Scientist: The target is the exodeoxyribonuclease 7 small subunit from a Candidatus Uhrbacteria bacterium.

Target sequence: MTKRKTTFAEAFGELEAIARWFERDAVDIEEGLEKFERGMALAKELRQRLTDAEVRIQKIEERFAPPESPDRADCDPTTTEPPSF

Starting minibinder: SPEELARRIVRLIIKIGRKLIRAIIKKSGGNNPEADRLILNILEGIAEVARDRGFSEDEIRRIISDIIRDIEELKAAQ

Co-folded model of the target and the binder:
Amino acid sequence: MTKRKTTFAEAFGELEAIARWFERDAVDIEEGLEKFERGMALAKELRQRLTDAEVRIQKIEERFAPPESPDRADCDPTTTEPPSF
Amino acid sequence: SPEELARRIVRLIIKIGRKLIRAIIKKSGGNNPEADRLILNILEGIAEVARDRGFSEDEIRRIISDIIRDIEELKAAQ
Repeated sequence: MTKRKTTFAEAFGELEAIARWFERDAVDIEEGLEKFERGMALAKELRQRLTDAEVRIQKIEERFAPPESPDRADCDPTTTEPPSF
Repeated sequence: SPEELARRIVRLIIKIGRKLIRAIIKKSGGNNPEADRLILNILEGIAEVARDRGFSEDEIRRIISDIIRDIEELKAAQ
């Protein structure tokens, strides 16, 4: 239990709750600093989880996507010879 | 999409940081070196988060310049 990580949804929701907490009229500086530091920690954790997801998506796309953007386009200059002026 | 969520996170940190900076300026009265150091640390934190998300240095500079402009306006209103 002491090592359970927050889920992505919980971490993102906590960051949003911190932003909402700052909507109050009077912000205590010590509480605000603590909340900002927590927000920074949450942002770093969420960033790592998003980076890991992006890497997985890129690897899936590389496995299943054909060679794109075709440098095979250099196979045929005649397609691009419209204006011979 | 992960890219959209990354931008949302950066916007939340900017929002949090701007509100905290405003509170610091209101308490300090606008001309306090200790408050200025704390504000600079918050700005550095914002820039670090944006840089870690792949924001360009130009984008980061624009974000920070906008916040500094708000700081100057708020200090002038004190």

All structures and binding effects discussed here are computational predictions, not measurements.

What happens if a candidate swaps the binder's Leu5 to Met and Ala23 to Ile?

Colleague: It is predicted to bind worse. Both positions lie on the binder's first helix. Met5 keeps leucine's contacts with target Phe8 and Leu50 and adds Phe12, while Ile23 extends from target Val27 to Phe22. Those added hydrophobic contacts don't explain the decline. The starting design remains the parent sequence.

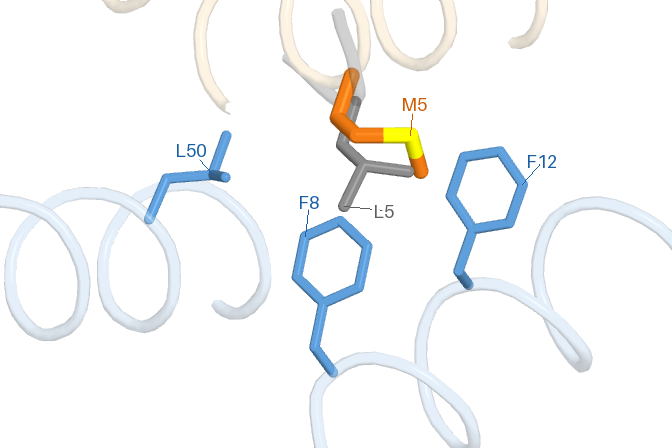
Binder Leu5 to Met beside target Phe8, Phe12 and Leu50, with the old side chain gray, the new one orange and target residues blue. Throughout, dashed lines are the polar contacts of just the one model drawn; the text counts only contacts that most of the models share.

Scientist: What about Glu3 to Lys with Leu20 to Gln?

Colleague: That is predicted to be strongly deleterious, leaving no reliable binding pose. Glu3 only grazes target Glu54, but Leu20 nestles among target Phe22, Gly32, Leu33 and Phe36. A polar amide plausibly suits that oily patch poorly, though the accompanying charge reversal could contribute.

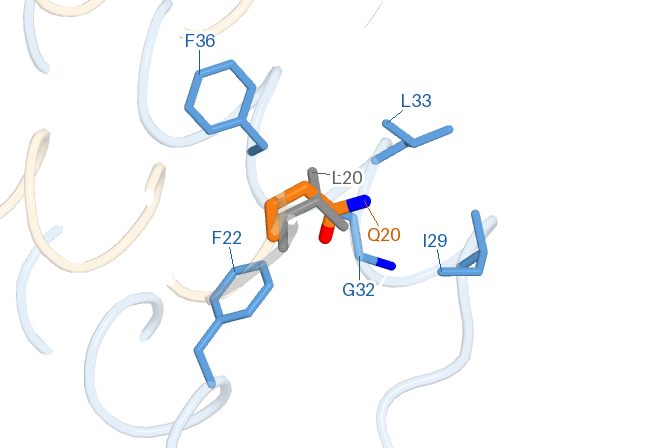
Binder Leu20 to Gln among target Phe22, Gly32, Leu33 and Phe36.

Scientist: And Pro2 to Asn, Leu5 to Val and Gly17 to Ile?

Colleague: This candidate is predicted to bind far worse, and its placement becomes uncertain. Pro2 and Gly17 hardly meet the target in the parent sequence. Valine may be too short to reach target Phe8 and Leu50 as Leu5 does, and isoleucine at 17 may crowd target Phe36.

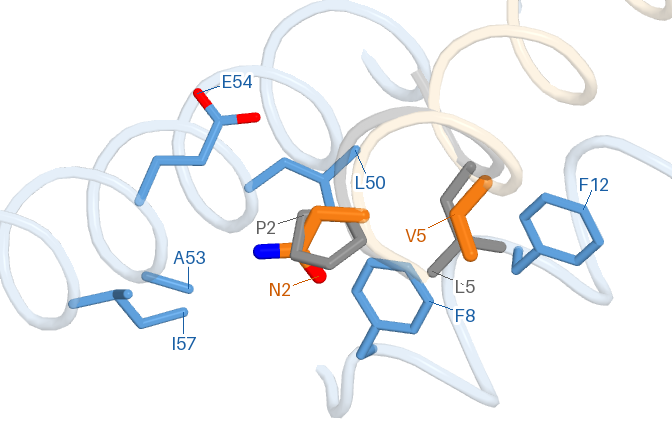
Binder Leu5 to Val and Pro2 to Asn near target Phe8, Leu50 and Glu54.

Scientist: Suppose Ala23 to Ile comes with Ile9 to Ala and Lys19 to Glu.

Colleague: The prediction is much worse binding, with no dependable complex. Ile9 lies against target Phe12, Ala43 and Leu46, so alanine could leave a hollow. Lys19 rests on target Phe22, and glutamate there might be repelled by nearby target Glu23. Neither explanation is tested separately.

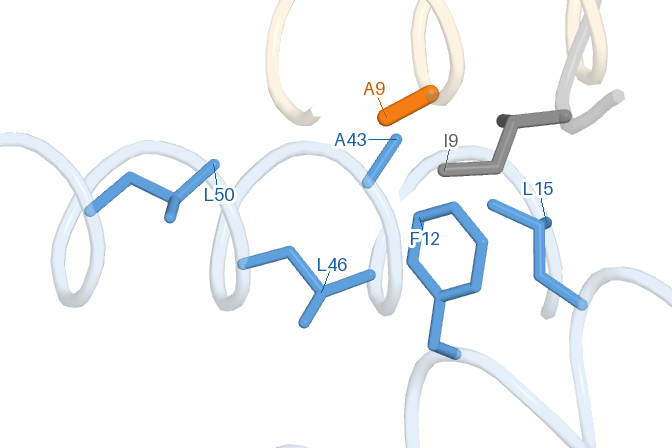
Binder Ile9 to Ala beside target Phe12, Ala43 and Leu46.

Scientist: How do Ile9 to Thr, Ile16 to Gln and Leu20 to Phe fare?

Colleague: Together they are predicted to be highly deleterious, and no convincing pose emerges. These positions line the first helix's hydrophobic face, with Ile16 touching target Ile18, Ala19, Phe22 and Phe36. Threonine and glutamine probably bring polar groups where water is excluded, while phenylalanine may overfill the space Leu20 occupies.

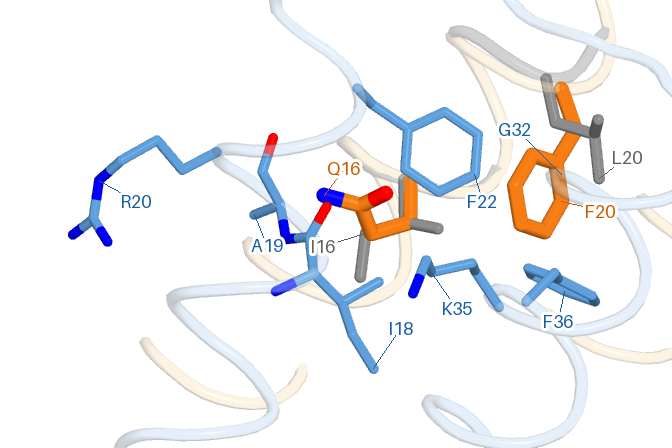
Binder Leu20 to Phe and Ile16 to Gln, laid onto the earlier design's pose, near target Ile18, Phe22 and Phe36.

Scientist: Take Pro2 to Val, Leu12 to His and Glu48 to Asp.

Colleague: That candidate is predicted to bind worse. Val2 settles against target Leu50, but His12 gives up leucine's contact with target Phe12, touching Ala19 instead while keeping Leu15 and Glu16. On the second helix, Asp48 loses glutamate's salt bridge to target Lys44, presumably because it is shorter. Either loss could matter.

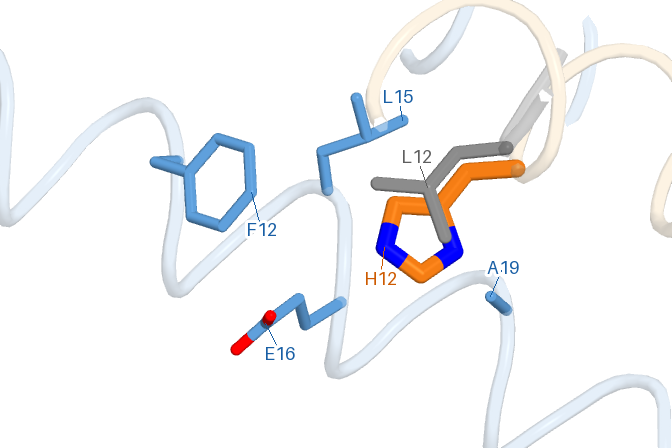
Binder Leu12 to His beside target Phe12, Leu15, Glu16 and Ala19.

Scientist: What if Glu48 to Asp is paired with Leu20 to Ile?

Colleague: The pair is predicted to be deleterious. The bridge to target Lys44 disappears again, and Ile20 trades target Phe36 for Ile29. Isoleucine is as hydrophobic as leucine but branches closer to the backbone, so shape may matter here, although the lost bridge confounds that reading.

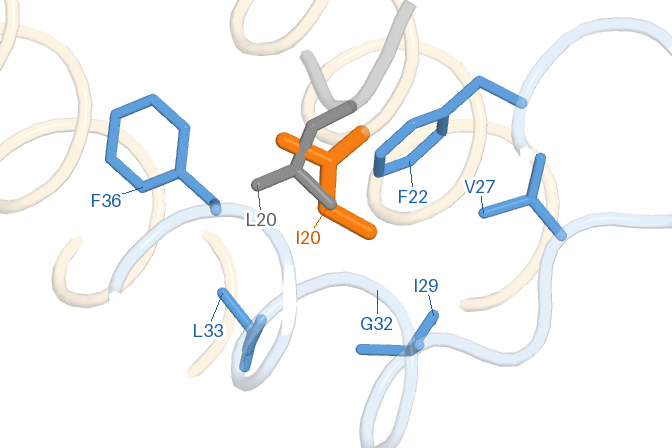
Binder Leu20 to Ile among target Phe22, Ile29, Leu33 and Phe36.

Scientist: How about Leu12 to Lys, Ile16 to Leu and Leu38 to Phe?

Colleague: Predicted binding is far worse, without a trustworthy pose. Lysine puts a charge where Leu12 covers target Phe12 and Leu15, which may cost more than pairing with target Glu16 could repay. Leu16 also reshapes a central contact, and Phe38 adds bulk where the second helix meets target Leu33.

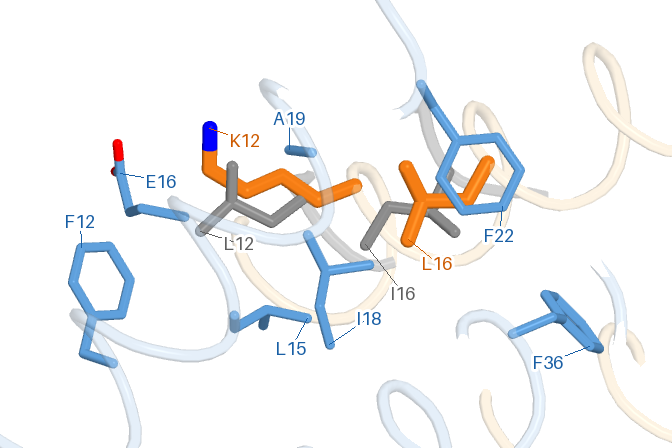
Binder Ile16 to Leu and Leu12 to Lys near target Phe12, Leu15, Phe22 and Phe36.

Scientist: And Leu12 to Arg, with Ile16 to Leu and Val49 to Ala?

Colleague: This too is predicted to be strongly deleterious, with the binder's position unresolved. Alanine would thin the contact Val49 makes with target Met40 and Ala43. This candidate and the previous one share Leu16 and a positive charge at 12, so both features are suspect.

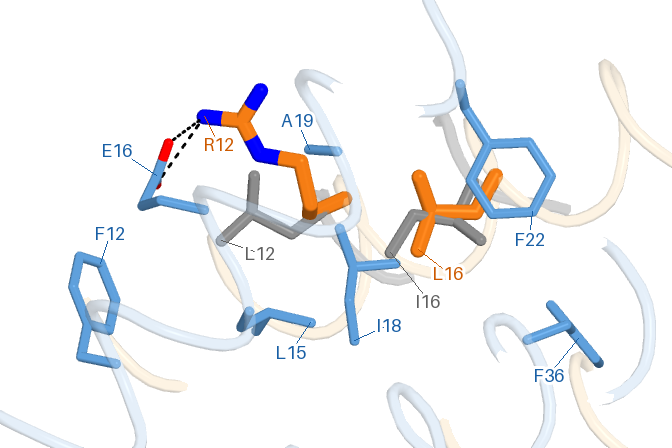
Binder Ile16 to Leu and Leu12 to Arg near target Phe12, Glu16, Phe22 and Phe36.

Scientist: What comes of Pro2 to Val, Lys19 to Arg and Leu38 to Asp?

Colleague: The combination is predicted to be roughly neutral. Val2 rests on target Leu50 and Glu54, and Arg19 adds target Glu23 to its Phe22 contact. Meanwhile, Asp38 only brushes target Leu33, and binder Arg53 loses its hydrogen bond to the target's Ala43 backbone. Gains and losses may cancel. The parent sequence is still the starting design.

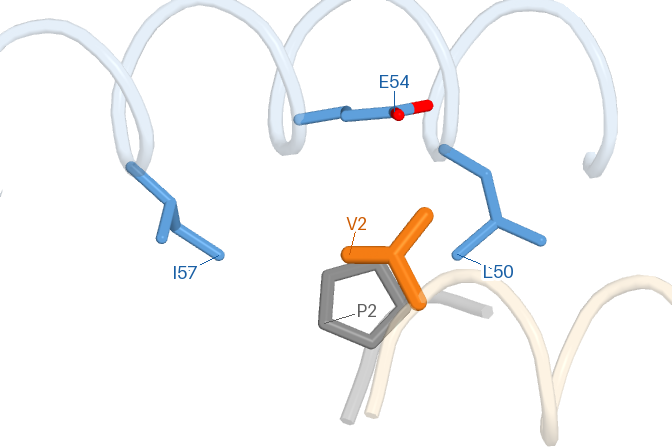
Binder Pro2 to Val beside target Leu50, Glu54 and Ile57.

Scientist: What about Leu5 to Tyr and Gly45 to Asn?

Colleague: This candidate is predicted to bind better, and it becomes the parent sequence. Tyr5 keeps target Phe8 and Leu50 and adds Phe12. Gly45 scarcely reaches target Met40, whereas Asn45 lies against both Met40 and Phe36, perhaps filling a gap. Met5 reaches the same residues as Tyr5 in a candidate predicted to bind worse, so any benefit from tyrosine may lie in its ring's fit. The swaps can't be credited individually.

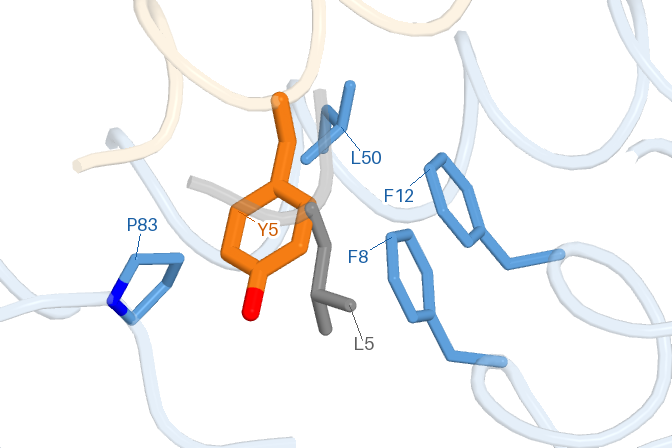
Binder Leu5 to Tyr beside target Phe8, Phe12 and Leu50.

Scientist: From that parent sequence, what do Arg8 to Leu, Ile16 to Val and Ile42 to Glu do?

Colleague: They are predicted to be severely deleterious, and no credible complex forms. Arg8 lies on target Phe12 and forms a salt bridge with target Glu16, which leucine cannot do. Ile16 and Ile42 both touch target Phe36, so shrinking one and charging the other probably undermines that hydrophobic cluster.

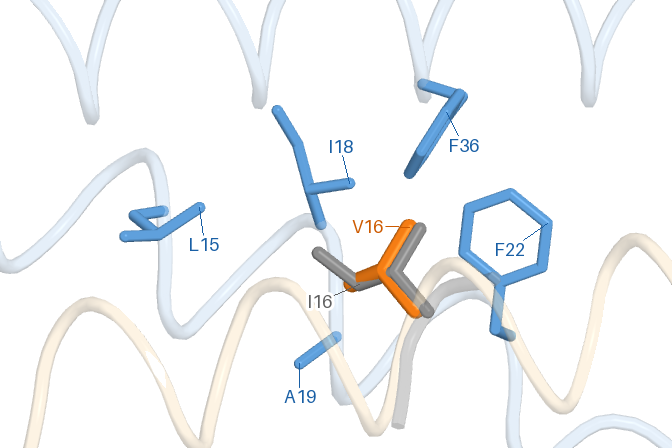
Binder Ile16 to Val among target Ile18, Ala19, Phe22 and Phe36.

Scientist: And Ile9 to Leu, Ile24 to Val and Arg53 to Lys?

Colleague: Much worse binding is predicted, with the pose left in doubt. Ile9 sits between target Phe12 and Leu46, Ile24 meets target Ile29, and Arg53 hydrogen-bonds to the target's Ala43 backbone. Small misfits may accumulate, but the contacts don't reveal why such conservative swaps have so large an effect.

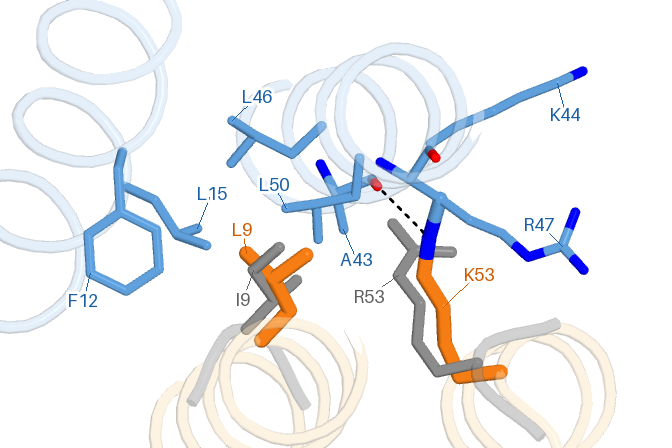
Binder Ile9 to Leu and Arg53 to Lys near target Phe12, Ala43, Leu46 and Arg47.

Scientist: Consider Leu12 to Ile, Ile13 to Phe and Ile16 to Val.

Colleague: That is predicted to bind worse. Ile12 loses target Glu16, and Phe13 exchanges target Ala43 for Phe36 while keeping Gly39 and Met40. Val16 retains isoleucine's neighbours, though it may fill the space less fully. Binder Glu48 regains its bridge to target Lys44, absent in this parent sequence, without rescuing the candidate.

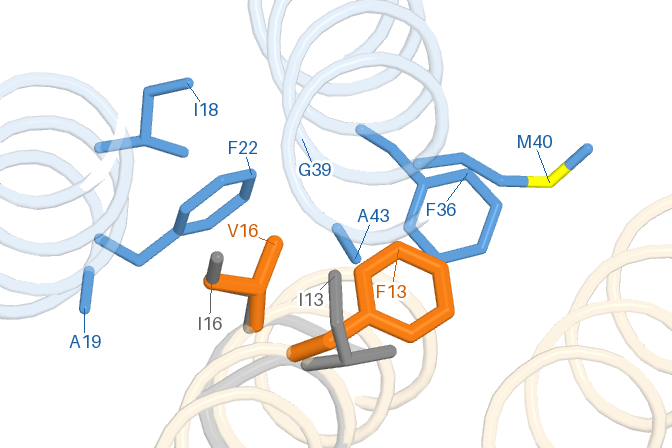
Binder Ile16 to Val and Ile13 to Phe near target Phe22, Phe36, Gly39 and Met40.

Scientist: How do Ala6 to Lys, Ile13 to Met and Lys19 to Arg turn out?

Colleague: They are predicted to be beneficial, giving a new parent sequence. Ala6 hardly reaches target Leu50, whereas Lys6 forms a salt bridge with target Glu54. Met13 touches the same target residues as Phe13, but its flexible chain may fit more easily. Arg19 stays on target Phe22 and adds a hydrogen bond to its backbone. Binder Arg53 also loses contact with target Arg47, possibly easing repulsion, and Ile9 leaves target Ala43. Arg19 appears in the neutral candidate too, so its own contribution is unclear.

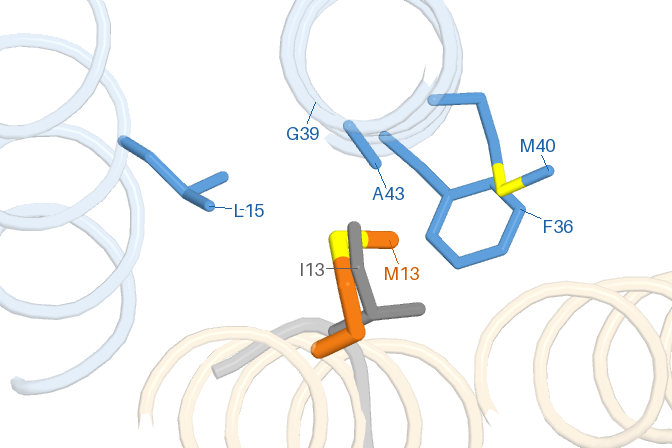
Binder Ile13 to Met beside target Phe36, Gly39, Met40 and Ala43.

Scientist: What about Glu4 to Thr, Lys6 to Trp and Ile9 to Met?

Colleague: The predicted effect is deleterious. Position 4 makes no lasting target contact either way. Trp6 lies on target Arg47 and Leu50 but forfeits the bridge to Glu54. Met9 keeps target Leu46 and gains Ala43 while losing Phe12 and Leu15. Binder Arg53 pairs with target Glu54 but loses its Ala43 hydrogen bond, and Met13 picks up Ala43. The new contacts apparently don't repay the losses.

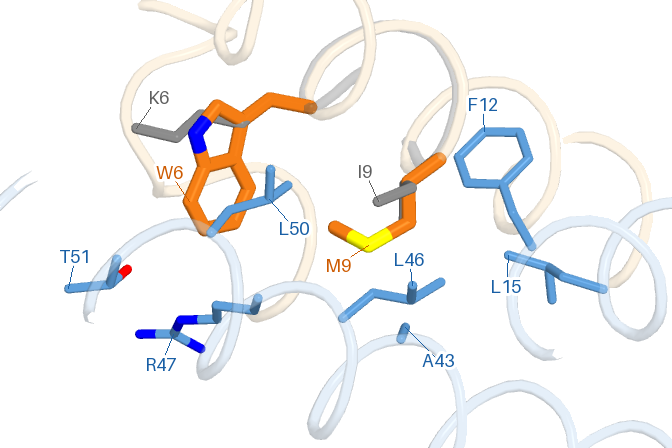
Binder Ile9 to Met and Lys6 to Trp near target Phe12, Leu46, Arg47 and Leu50.

Scientist: Which design is best overall?

Colleague: The one carrying Leu5 to Tyr, Ala6 to Lys, Ile13 to Met, Lys19 to Arg and Gly45 to Asn. It is predicted to bind far better than the starting design, with a confidently modelled interface.

Final sequence: SPEEYKRRIVRLMIKIGRRLIRAIIKKSGGNNPEADRLILNILENIAEVARDRGFSEDEIRRIISDIIRDIEELKAAQ

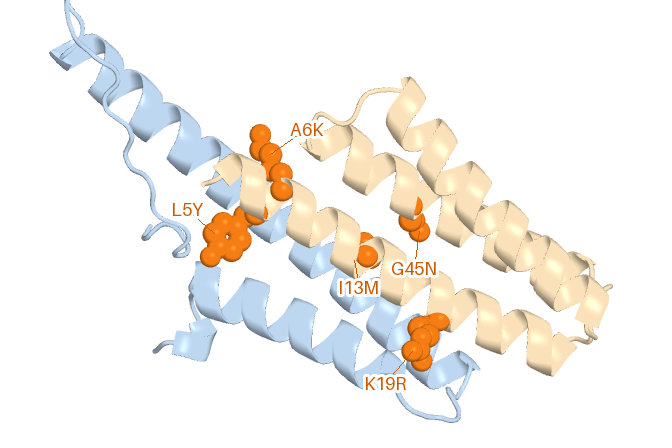
The final complex, with the target pale blue, the binder pale orange and side chains that differ from the start as orange spheres.

Scientist: So what does this target want from a binder?

Colleague: The predictions favor a well-fitted hydrophobic stripe along the binder's first helix. Tyr5, Ile9 and Leu12 gather around target Phe12, while Met13, Ile16 and Leu20 surround target Phe36. The second helix supports them with Ile42, Asn45 and Val49 against the target's Phe36 and Met40 patch.

Along the edges, they favor long, positively charged binder side chains: Lys6, Arg8 and Lys15 pair with target Glu54, Glu16 and Glu23, respectively, while Arg19 and Arg53 hydrogen-bond to the target's backbone. Binder Asp52 supplies a negative partner for target Arg47.

They disfavor polar, charged or smaller residues at binder positions 9, 12, 16 and 20, and even candidates with similar hydrophobic replacements there are predicted to bind worse. Because the swaps always come in groups, these preferences are inferences about combinations rather than proven effects of single residues.